The target is coenzyme PQQ synthesis D from Thermoanaerobacteraceae: MAKKNNNFMLYVPIHSKKLMWEENDNIVKLLFRHDKIVERLVRLFIKRPKITTIELDEIGSTVWKLIDGKRTVYDIGIKLKEVYGDKAEPTYDRLNKYLRYLHQNGWIRWRIQ

The starting antibody Fv has heavy (H:) and light (L:) chains, each numbered sequentially: VH: QVQLVQSGAEVKKPGASVKVSCKGSGYTFTDYDMHWVRQAPGQRLEWIGEIQPITGKTKYNQKFKGRVTLTVDISASTAYMELSSLRSEDTAVYYCARDIPPGRFSALDIWGQGTLVTVSS VL: DVVMTQSPLSLPVTPGEPASISCRSSQSLQDFDGYNYLNWYLQKPGQSPQLLIYGASNRFSGVPDRFSGSGSGTDFTLKISRVEAEDVGVYYCMQDWFEPDTFGQGTKVEIK

Predicted structure:
């Protein structure tokens, strides 16, 4: 698996290990625990929730749920077109940007074939 | 003192179910995921599954397909593993084990003392 | 399932001498960023397993520095620079990149 094979469509995303998330009404929320040391100090002076959440939008939630460590980026795009039709277009441009964003945040990893 | 204390040994007949408990103490129970691993006599360790106490989400080894259920009781700081439709090959020591804090890596840093489940006809 | 293969399966050692245990996976455990998802555990006689190394090379807190892990992709090694009597037991490698998590057969280290 070398840089020479740059077909992003063949990459296989997988959720980062131990990432907490939940789904309600087909919308995914990612849950993040605060650092114990820093959060304890912050809670003494500023009331903040123990868990921080980030809500994904409808299409982003669908993509998140399709990430299973087996589907390629190409496979995910096919499923998006099946579910959303023209609403998902331009499918792969949007998908690639979104998956890169998830990866940059450390929320997914890439499996090497 | 961080520790995981498991329920006592069990003897079961084929076809029965067993529910093993694992009480965590000395740490905030909901901060760490819990795994279950078993070891049959003379065999390697075998991963059964994991549960996130906060979300209730589970992952299971498909080898146990539909026979294992992992749950938690947050108020009691206790995790449970129930294995149904027991077979003689399910005879093993069953361990609970805590995952290290969230991060890039996963690893089992604290283990319970083990619970021997014997399945005999 | 990813198959983890250890060698040797039995390793008699003389105290004070080095020991080396090999672990090979049937699929690469390395992610795109170069991290490897391979752990090492020691199960001393009559005890529960204990964590030695995580992420192929990170020594867990409290583990003596005579233990070191190395390797990447499919080939990994645990080394004990000078074996002590308390190091006897069965050593397991484990991968947690692919579901289900899987363990090697174990390497029994014993004093000869």
């Amino acid at each position: 698996m070398a840089k020479k094979n740059n077909n992003f469509m063949l990459y296989v995303p997988i959720h980062s290990k131990k990432l907490m998330w939940e789904e309600n009404d087909n919308i995914v929320k990612l849950l993040f625990r605060h650092d114990k040391i820093v959060e304890r100090l912050v809670r003494l002076f500023i009331k903040r929730p123990k868990i921080t959440t980030i809500e994904l939008d409808e299409i982003g939630s669908t993509v998140w749920k399709l990430i299973d460590g087996k589907r390629t980026v190409y496979d995910i795009g096919i499923k998006l077109k099946e579910v959303y039709g023209d609403k998902a277009e331009p499918t792969y441009d949007r998908l690639n940007k979104y998956l890169r964003y998830l990866h940059q945040n450390g929320w997914i990893r890439w499996r090497i074939q | 003192q961080v520790q995981l204390v498991q329920s006592g040994a069990e003897v079961k007949k084929p076809g029965a179910s067993v529910k093993v408990s694992c009480k965590g103490s000395g740490y905030t129970f909901t901060d760490y995921d819990m795994h279950w691993v078993r070891q049959a006599p003379g065999q390697r360790l075998e991963w059964i599954g994991e549960i996130q106490p906060i979300t209730g989400k589970t992952k299971y080894n498909q080898k146990f397909k539909g026979r294992v259920t992992l749950t938690v009781d947050i108020s009691a700081s206790t995790a449970y593993m129930e294995l149904s439709s027991l077979r003689s090959e399910d005879t093993a020591v069953y361990y609970c084990a805590r995952d290290i804090p969230p991060g890039r890596f996963s690893a089992l840093d604290i283990w319970g003392q083990g619970t021997l489940v014997t399945v005999s006809s | 399932d990813v198959v983890m293969t250890q060698s040797p399966l039995s390793l008699p050692v003389t105290p004070g001498e080095p020991a080396s245990i090999s672990c090979r996976s049937s699929q690469s455990l390395q992610d795109f960023d170069g991290y490897n998802y391979l752990n090492w555990y020691l199960q001393k006689p009559g005890q529960s397993p204990q964590l030695l190394i995580y992420g192929a090379s990170n020594r867990f807190s409290g583990v003596p520095d005579r233990f070191s892990g190395s390797g990447s992709g499919t080939d990994f090694t645990l080394k004990i620079s000078r074996v002590e009597a308390e190091d006897v037991g069965v050593y397991y490698c484990m991968q947690d990149w692919f579901e289900p998590d899987t363990f090697g057969q174990g390497t029994k280290v014993e004093i000869k």

However plausible they look, the structures and binding effects here are computed predictions, not measurements.

What does H:D99Y do in CDR-H3? It brings a large predicted loss against the starting design. H:Asp99 lies against target Lys18 and forms a salt bridge with it, which a neutral tyrosine cannot do. The variant has no reliable pose, so the missing charge is a likely cause, though the added bulk may matter too.

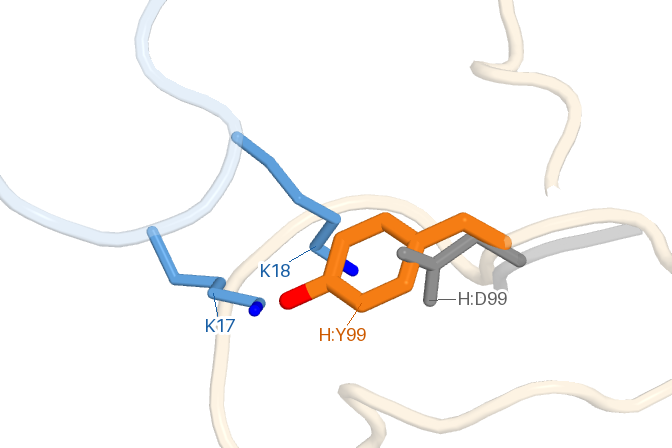
H:D99Y laid onto the earlier pose near target Lys17 and Lys18, with the old side chain gray, the new one orange and target residues blue. Only one of the repeated predictions is pictured each time, with dashes for its possible hydrogen bonds; the text counts only contacts that most of the models share.

How does L:W97V fare in CDR-L3? It is predicted to be very damaging. L:Trp97 rests on target Ile14 and Arg109 and makes a backbone hydrogen bond to Arg111. Valine is probably too short to cover that surface, although the new complex is too uncertain to inspect.

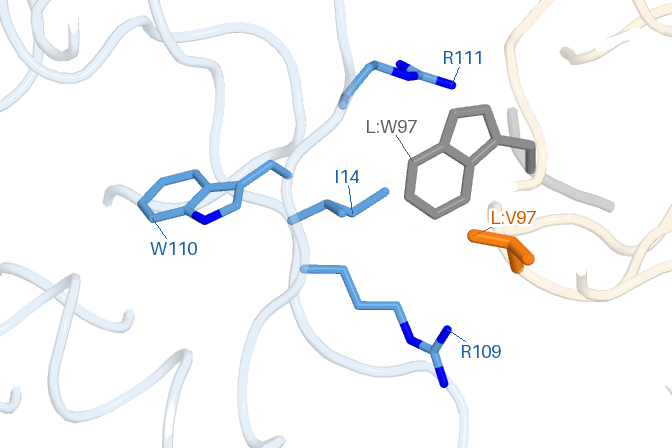
L:W97V with target Ile14, Arg109, Trp110 and Arg111.

What about L:D33S in CDR-L1? This round gives a large predicted loss. L:Asp33 hydrogen-bonds to target His103, and with serine the antibody cannot be placed with confidence. Serine can make hydrogen bonds too, but may lack the reach or charge needed here.

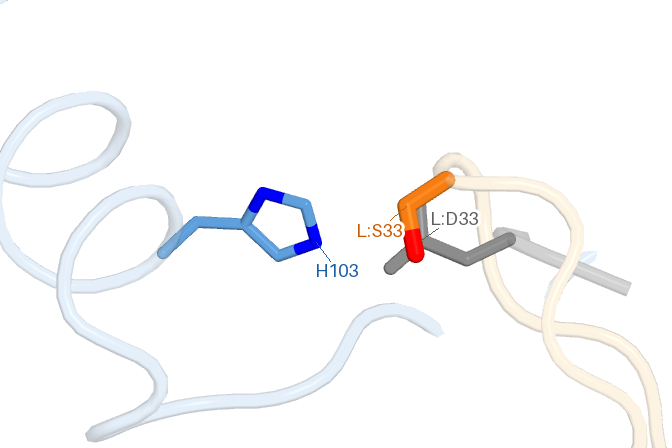
L:D33S beside target His103.

What happens when L:F98Y adds a hydroxyl in CDR-L3? The predicted loss is large, so the starting sequence remains the best design so far. L:Phe98 leans on target Arg111, while the variant yields no dependable pose. That contact does not explain why so small a change costs so much.

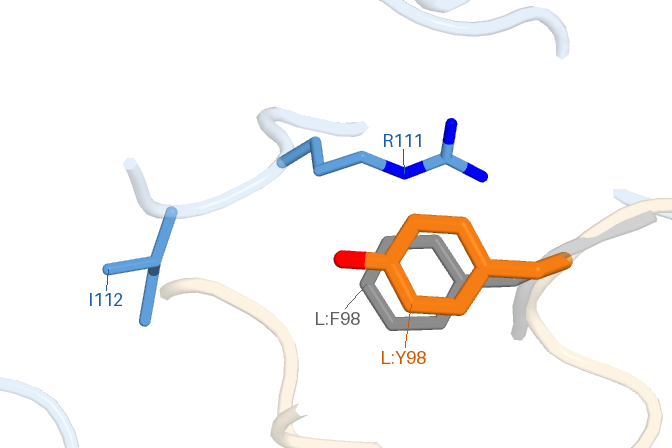
L:F98Y beside target Arg111 and Ile112.

What comes of reversing a CDR-H3 charge with H:R104D? The result is a predicted gain, and the mutation is carried forward. H:Arg104 holds a positive charge close to target Arg109, whereas the aspartate only grazes that residue. Arg109 also gains salt bridges with L:Asp31 and L:Asp33, plus contact with L:Tyr35. Removing the repulsion seems to let the light chain engage it.

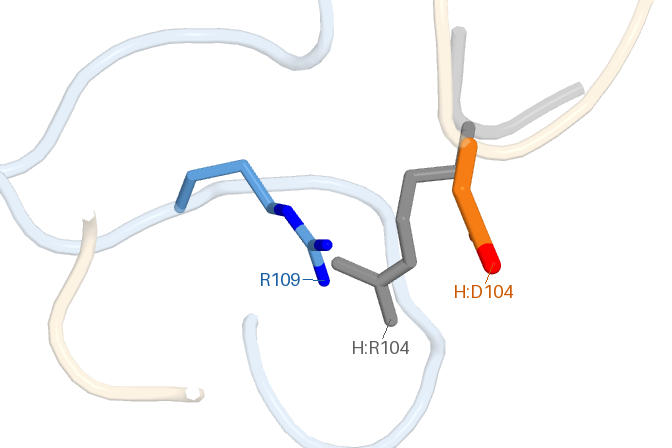
H:R104D near target Arg109.

How does H:D33F in CDR-H1 affect this new design? It is predicted to be advantageous and joins H:R104D in the best design so far. The aspartate hardly reaches target Lys18, but phenylalanine settles against both Lys18 and Met20. A ring suits methionine and the hydrocarbon stem of lysine. That packing apparently outweighs the loss of hydrogen bonds from H:Thr30 to target Arg33 and H:Gln52 to target Leu19, and of H:Thr55's contact with Met20.

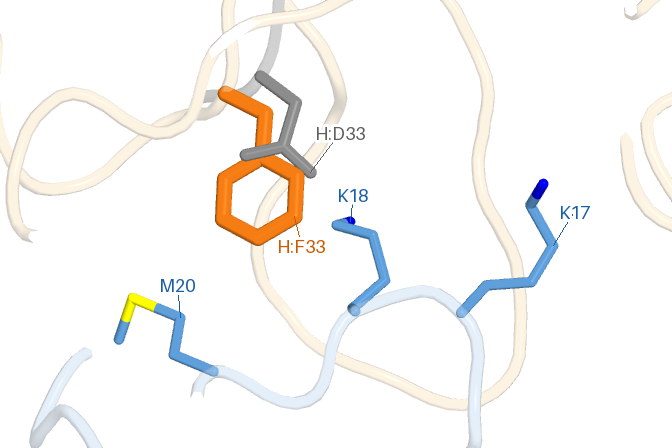
H:D33F with target Lys17, Lys18 and Met20.

What does a tryptophan do in CDR-L1, as L:D31W? It causes a large predicted loss and is set aside. The mutation removes L:Asp31's recently formed salt bridge with target Arg109, and no trustworthy pose emerges. Either lost charge pairing or crowding could be responsible.

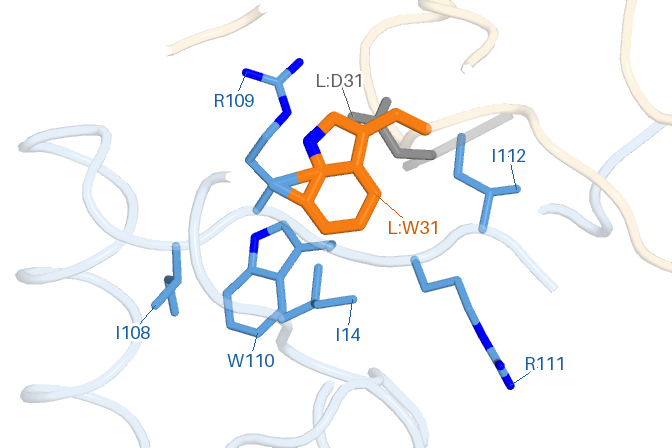
L:D31W with target Ile14 and the stretch from Ile108 to Ile112.

How does L:F98Y behave with both heavy-chain mutations in place? This time it is predicted to be tolerated, with no real change, and phenylalanine stays. Either ring lies against target Arg111. The earlier loss therefore seems to depend on the surrounding design, and a better-anchored interface may absorb the change more easily.

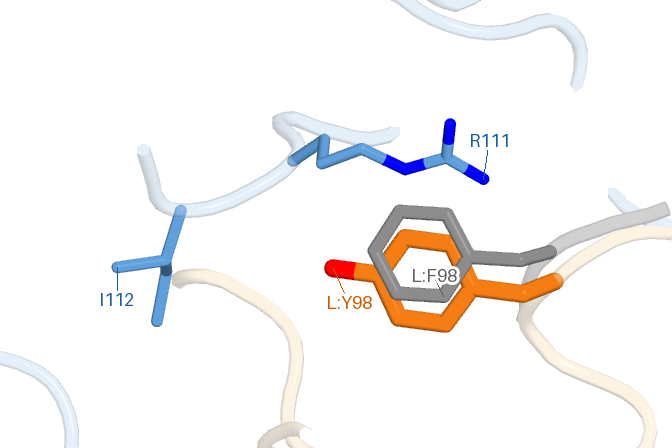
L:F98Y in this round, with target Arg111 and Ile112.

What follows from replacing a CDR-H3 proline through H:P102K? A predicted gain follows, and the mutation is kept. H:Pro102 touches target Arg33, while the lysine only brushes Lys18. Nearby, however, H:Asp104 gains contact with target Ser16 and a hydrogen bond to the Lys17 backbone, and H:Thr55 returns to Met20. H:Pro101 gives up its backbone hydrogen bond to Lys18, and H:Ser106 its contact with Lys17. The benefit may come from the loop resettling once freed of a rigid proline.

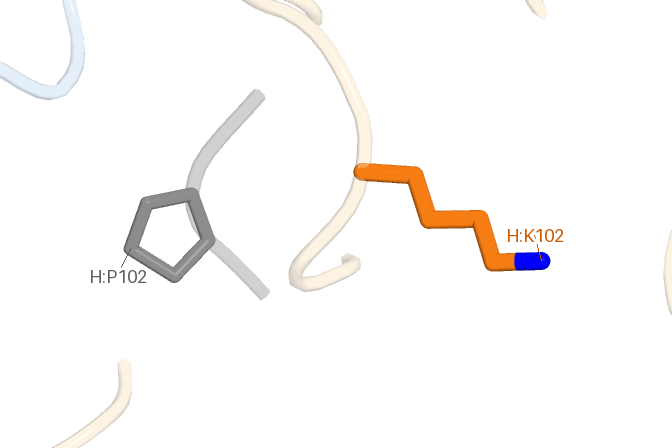
H:P102K with the old binder laid onto the new pose and no target residue close enough to draw.

What if H:D104R now restores the original arginine? It is predicted to be severely damaging. H:Asp104 nestles against target Ser16 and Lys17 and hydrogen-bonds to the backbone of Lys17 and Lys18. Arginine instead presses against the like-charged Arg109. Salt bridges from L:Asp33 to Arg109 and L:Asp96 to Lys17 also vanish, suggesting that the disruption spreads to the light chain.

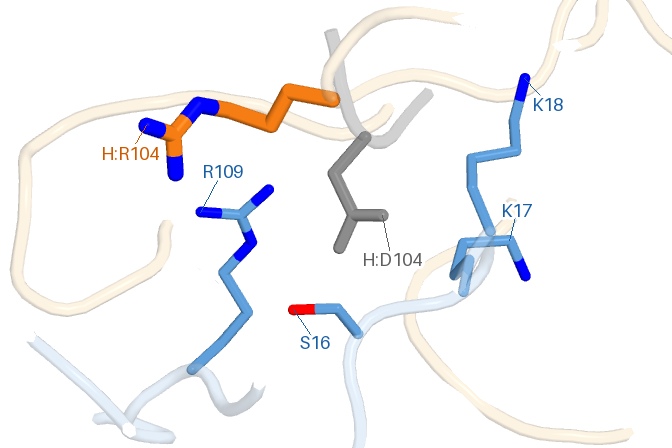
H:D104R with target Ser16, Lys17, Lys18 and Arg109.

How does L:D96W in CDR-L3 compare with the best design so far? It shows a predicted loss. L:Asp96 holds target Lys17 through packing, a backbone hydrogen bond and a salt bridge. Tryptophan retains only the packing, and H:Asp104 loses its hold on Lys17 as well. Bulk appears to be a poor substitute for charge here.

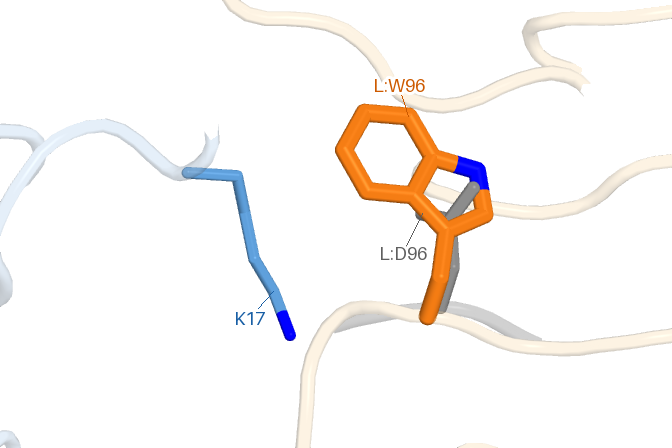
L:D96W beside target Lys17.

What is the effect of a smaller hydrophobic residue in CDR-H1, with H:F33V? The effect is a large predicted loss. Valine still reaches target Met20 but, unlike phenylalanine, misses Lys18. H:Asp104's hydrogen bond to Lys18 and L:Asp96's salt bridge with Lys17 go too. Taken with the original aspartate, this suggests the position needs enough nonpolar surface to span Lys18 and Met20.

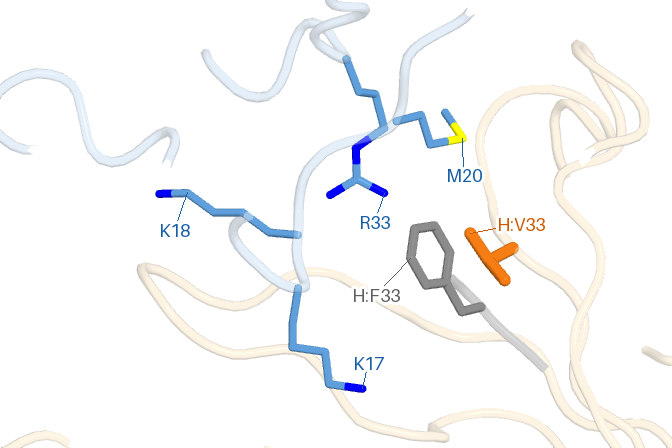
H:F33V with target Lys17, Lys18, Met20 and Arg33.

And H:T30Y, in the same loop? Predicted binding is essentially unchanged, so threonine stays. H:Thr30 only skims target Arg33 and Pro49, and tyrosine merely skims Arg33. The position seems too peripheral for the ring to contribute.

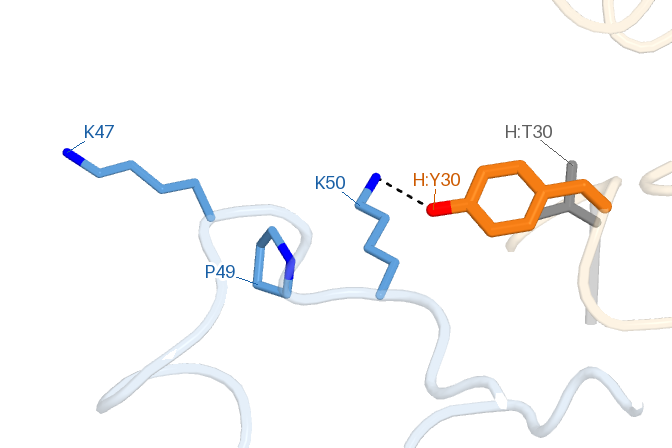
H:T30Y near target Lys47, Pro49 and Lys50.

Where does L:D96Y leave the design? It is predicted to be damaging. Tyrosine preserves the backbone hydrogen bond to target Lys17 but loses aspartate's salt bridge and packing. H:Asp104 gains a salt bridge with Lys18, yet H:Phe33 slips off that residue and H:Lys59 ends up near the positive Lys17. Both aromatic replacements point to the value of a negative charge at L:96.

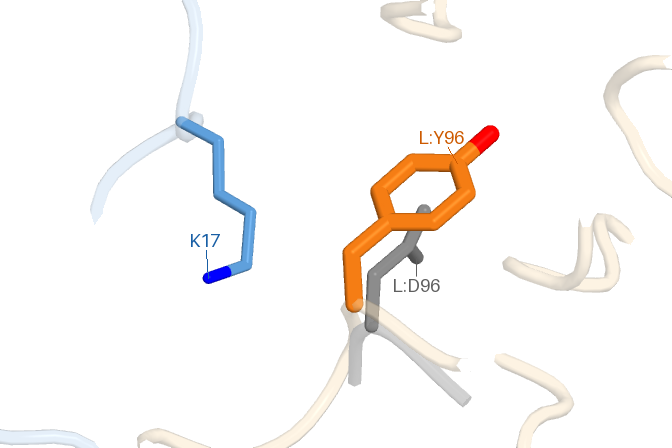
L:D96Y beside target Lys17.

What does a neutral side chain do in CDR-H3, with H:D104T? It produces a predicted loss. Threonine touches target Arg109 in place of aspartate's contacts along Ser16 to Lys18. H:Ile100 also loses its backbone hydrogen bond to Lys18, although L:Asp101 gains a salt bridge with Lys17. The loss is milder than with arginine, which suggests aspartate both avoids repulsion and adds useful bonds of its own.

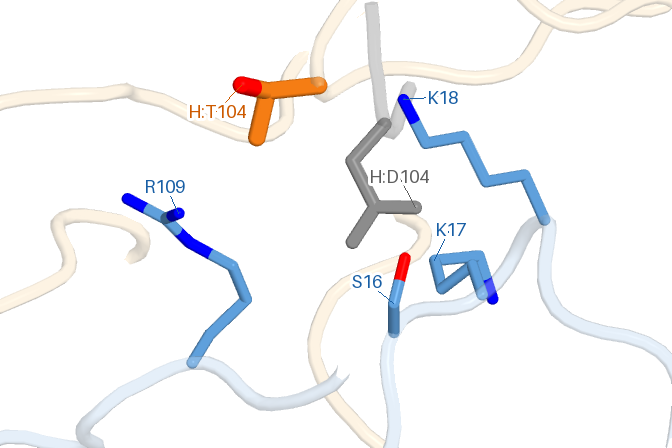
H:D104T with target Ser16, Lys17, Lys18 and Arg109.

How does the larger ring of L:F98W fare? It is predicted to be tolerated, but offers no advantage and is not kept. Tryptophan rests on target Arg111 just as phenylalanine does, so the extra ring surface seems to add little.

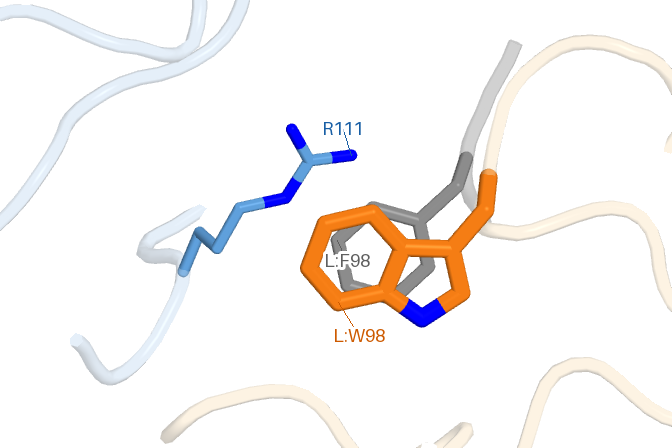
L:F98W beside target Arg111.

What happens when L:F32S removes a ring from CDR-L1? The mutation is predicted to be roughly neutral, and phenylalanine stays. L:Phe32 touches target Tyr11, Trp110, Arg111 and Ile112 and makes a backbone hydrogen bond to Lys4. Serine keeps only the contacts with Trp110 and Ile112, including a backbone-to-backbone hydrogen bond with Trp110. That shared bond may matter more than the ring's broad footprint.

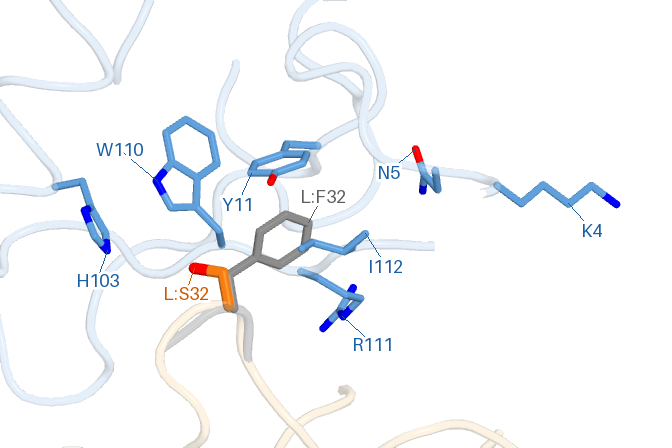
L:F32S with target residues including Lys4, Tyr11, Trp110 and Ile112.

The best design overall carries H:D33F, H:P102K and H:R104D, a large predicted gain over the start with a confidently modelled interface: VH: QVQLVQSGAEVKKPGASVKVSCKGSGYTFTDYFMHWVRQAPGQRLEWIGEIQPITGKTKYNQKFKGRVTLTVDISASTAYMELSSLRSEDTAVYYCARDIPKGDFSALDIWGQGTLVTVSS VL: DVVMTQSPLSLPVTPGEPASISCRSSQSLQDFDGYNYLNWYLQKPGQSPQLLIYGASNRFSGVPDRFSGSGSGTDFTLKISRVEAEDVGVYYCMQDWFEPDTFGQGTKVEIK

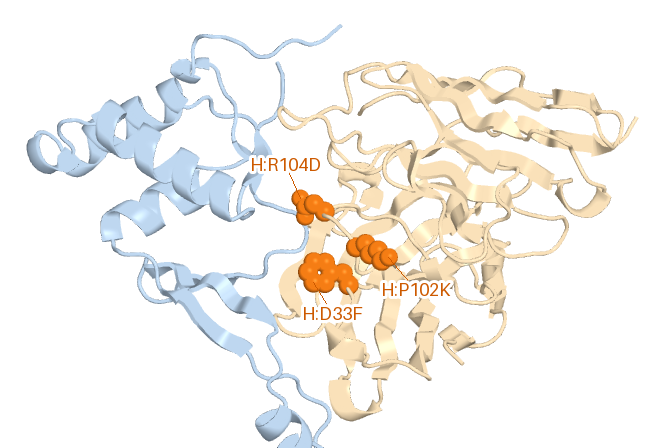
The final complex, with the target pale blue, the binder pale orange and side chains that differ from the start as orange spheres.

For this target, the predictions favor acidic side chains facing two basic patches. At target Lys17 and Lys18, they favor L:Asp96 for a salt bridge, H:Asp104 for hydrogen bonds to the target backbone and, judging from the starting design, H:Asp99. Around target Arg109 and His103, they favor L:Asp31 and L:Asp33.

Large aromatic residues are preferred beside those charges, with H:Phe33 spanning target Lys18 and Met20, and L:Trp97 covering Ile14, Arg109 and Arg111. Lysine is favored over proline at H:102, perhaps through loop shape. Once the rest is in place, H:30, L:32 and L:98 tolerate the substitutions tried, though only aromatics are sampled at L:98. The changes to avoid, by these predictions, are putting a positive charge at H:104 near target Arg109, trading the key aspartates for neutral residues, and shrinking the rings at H:33 and L:97.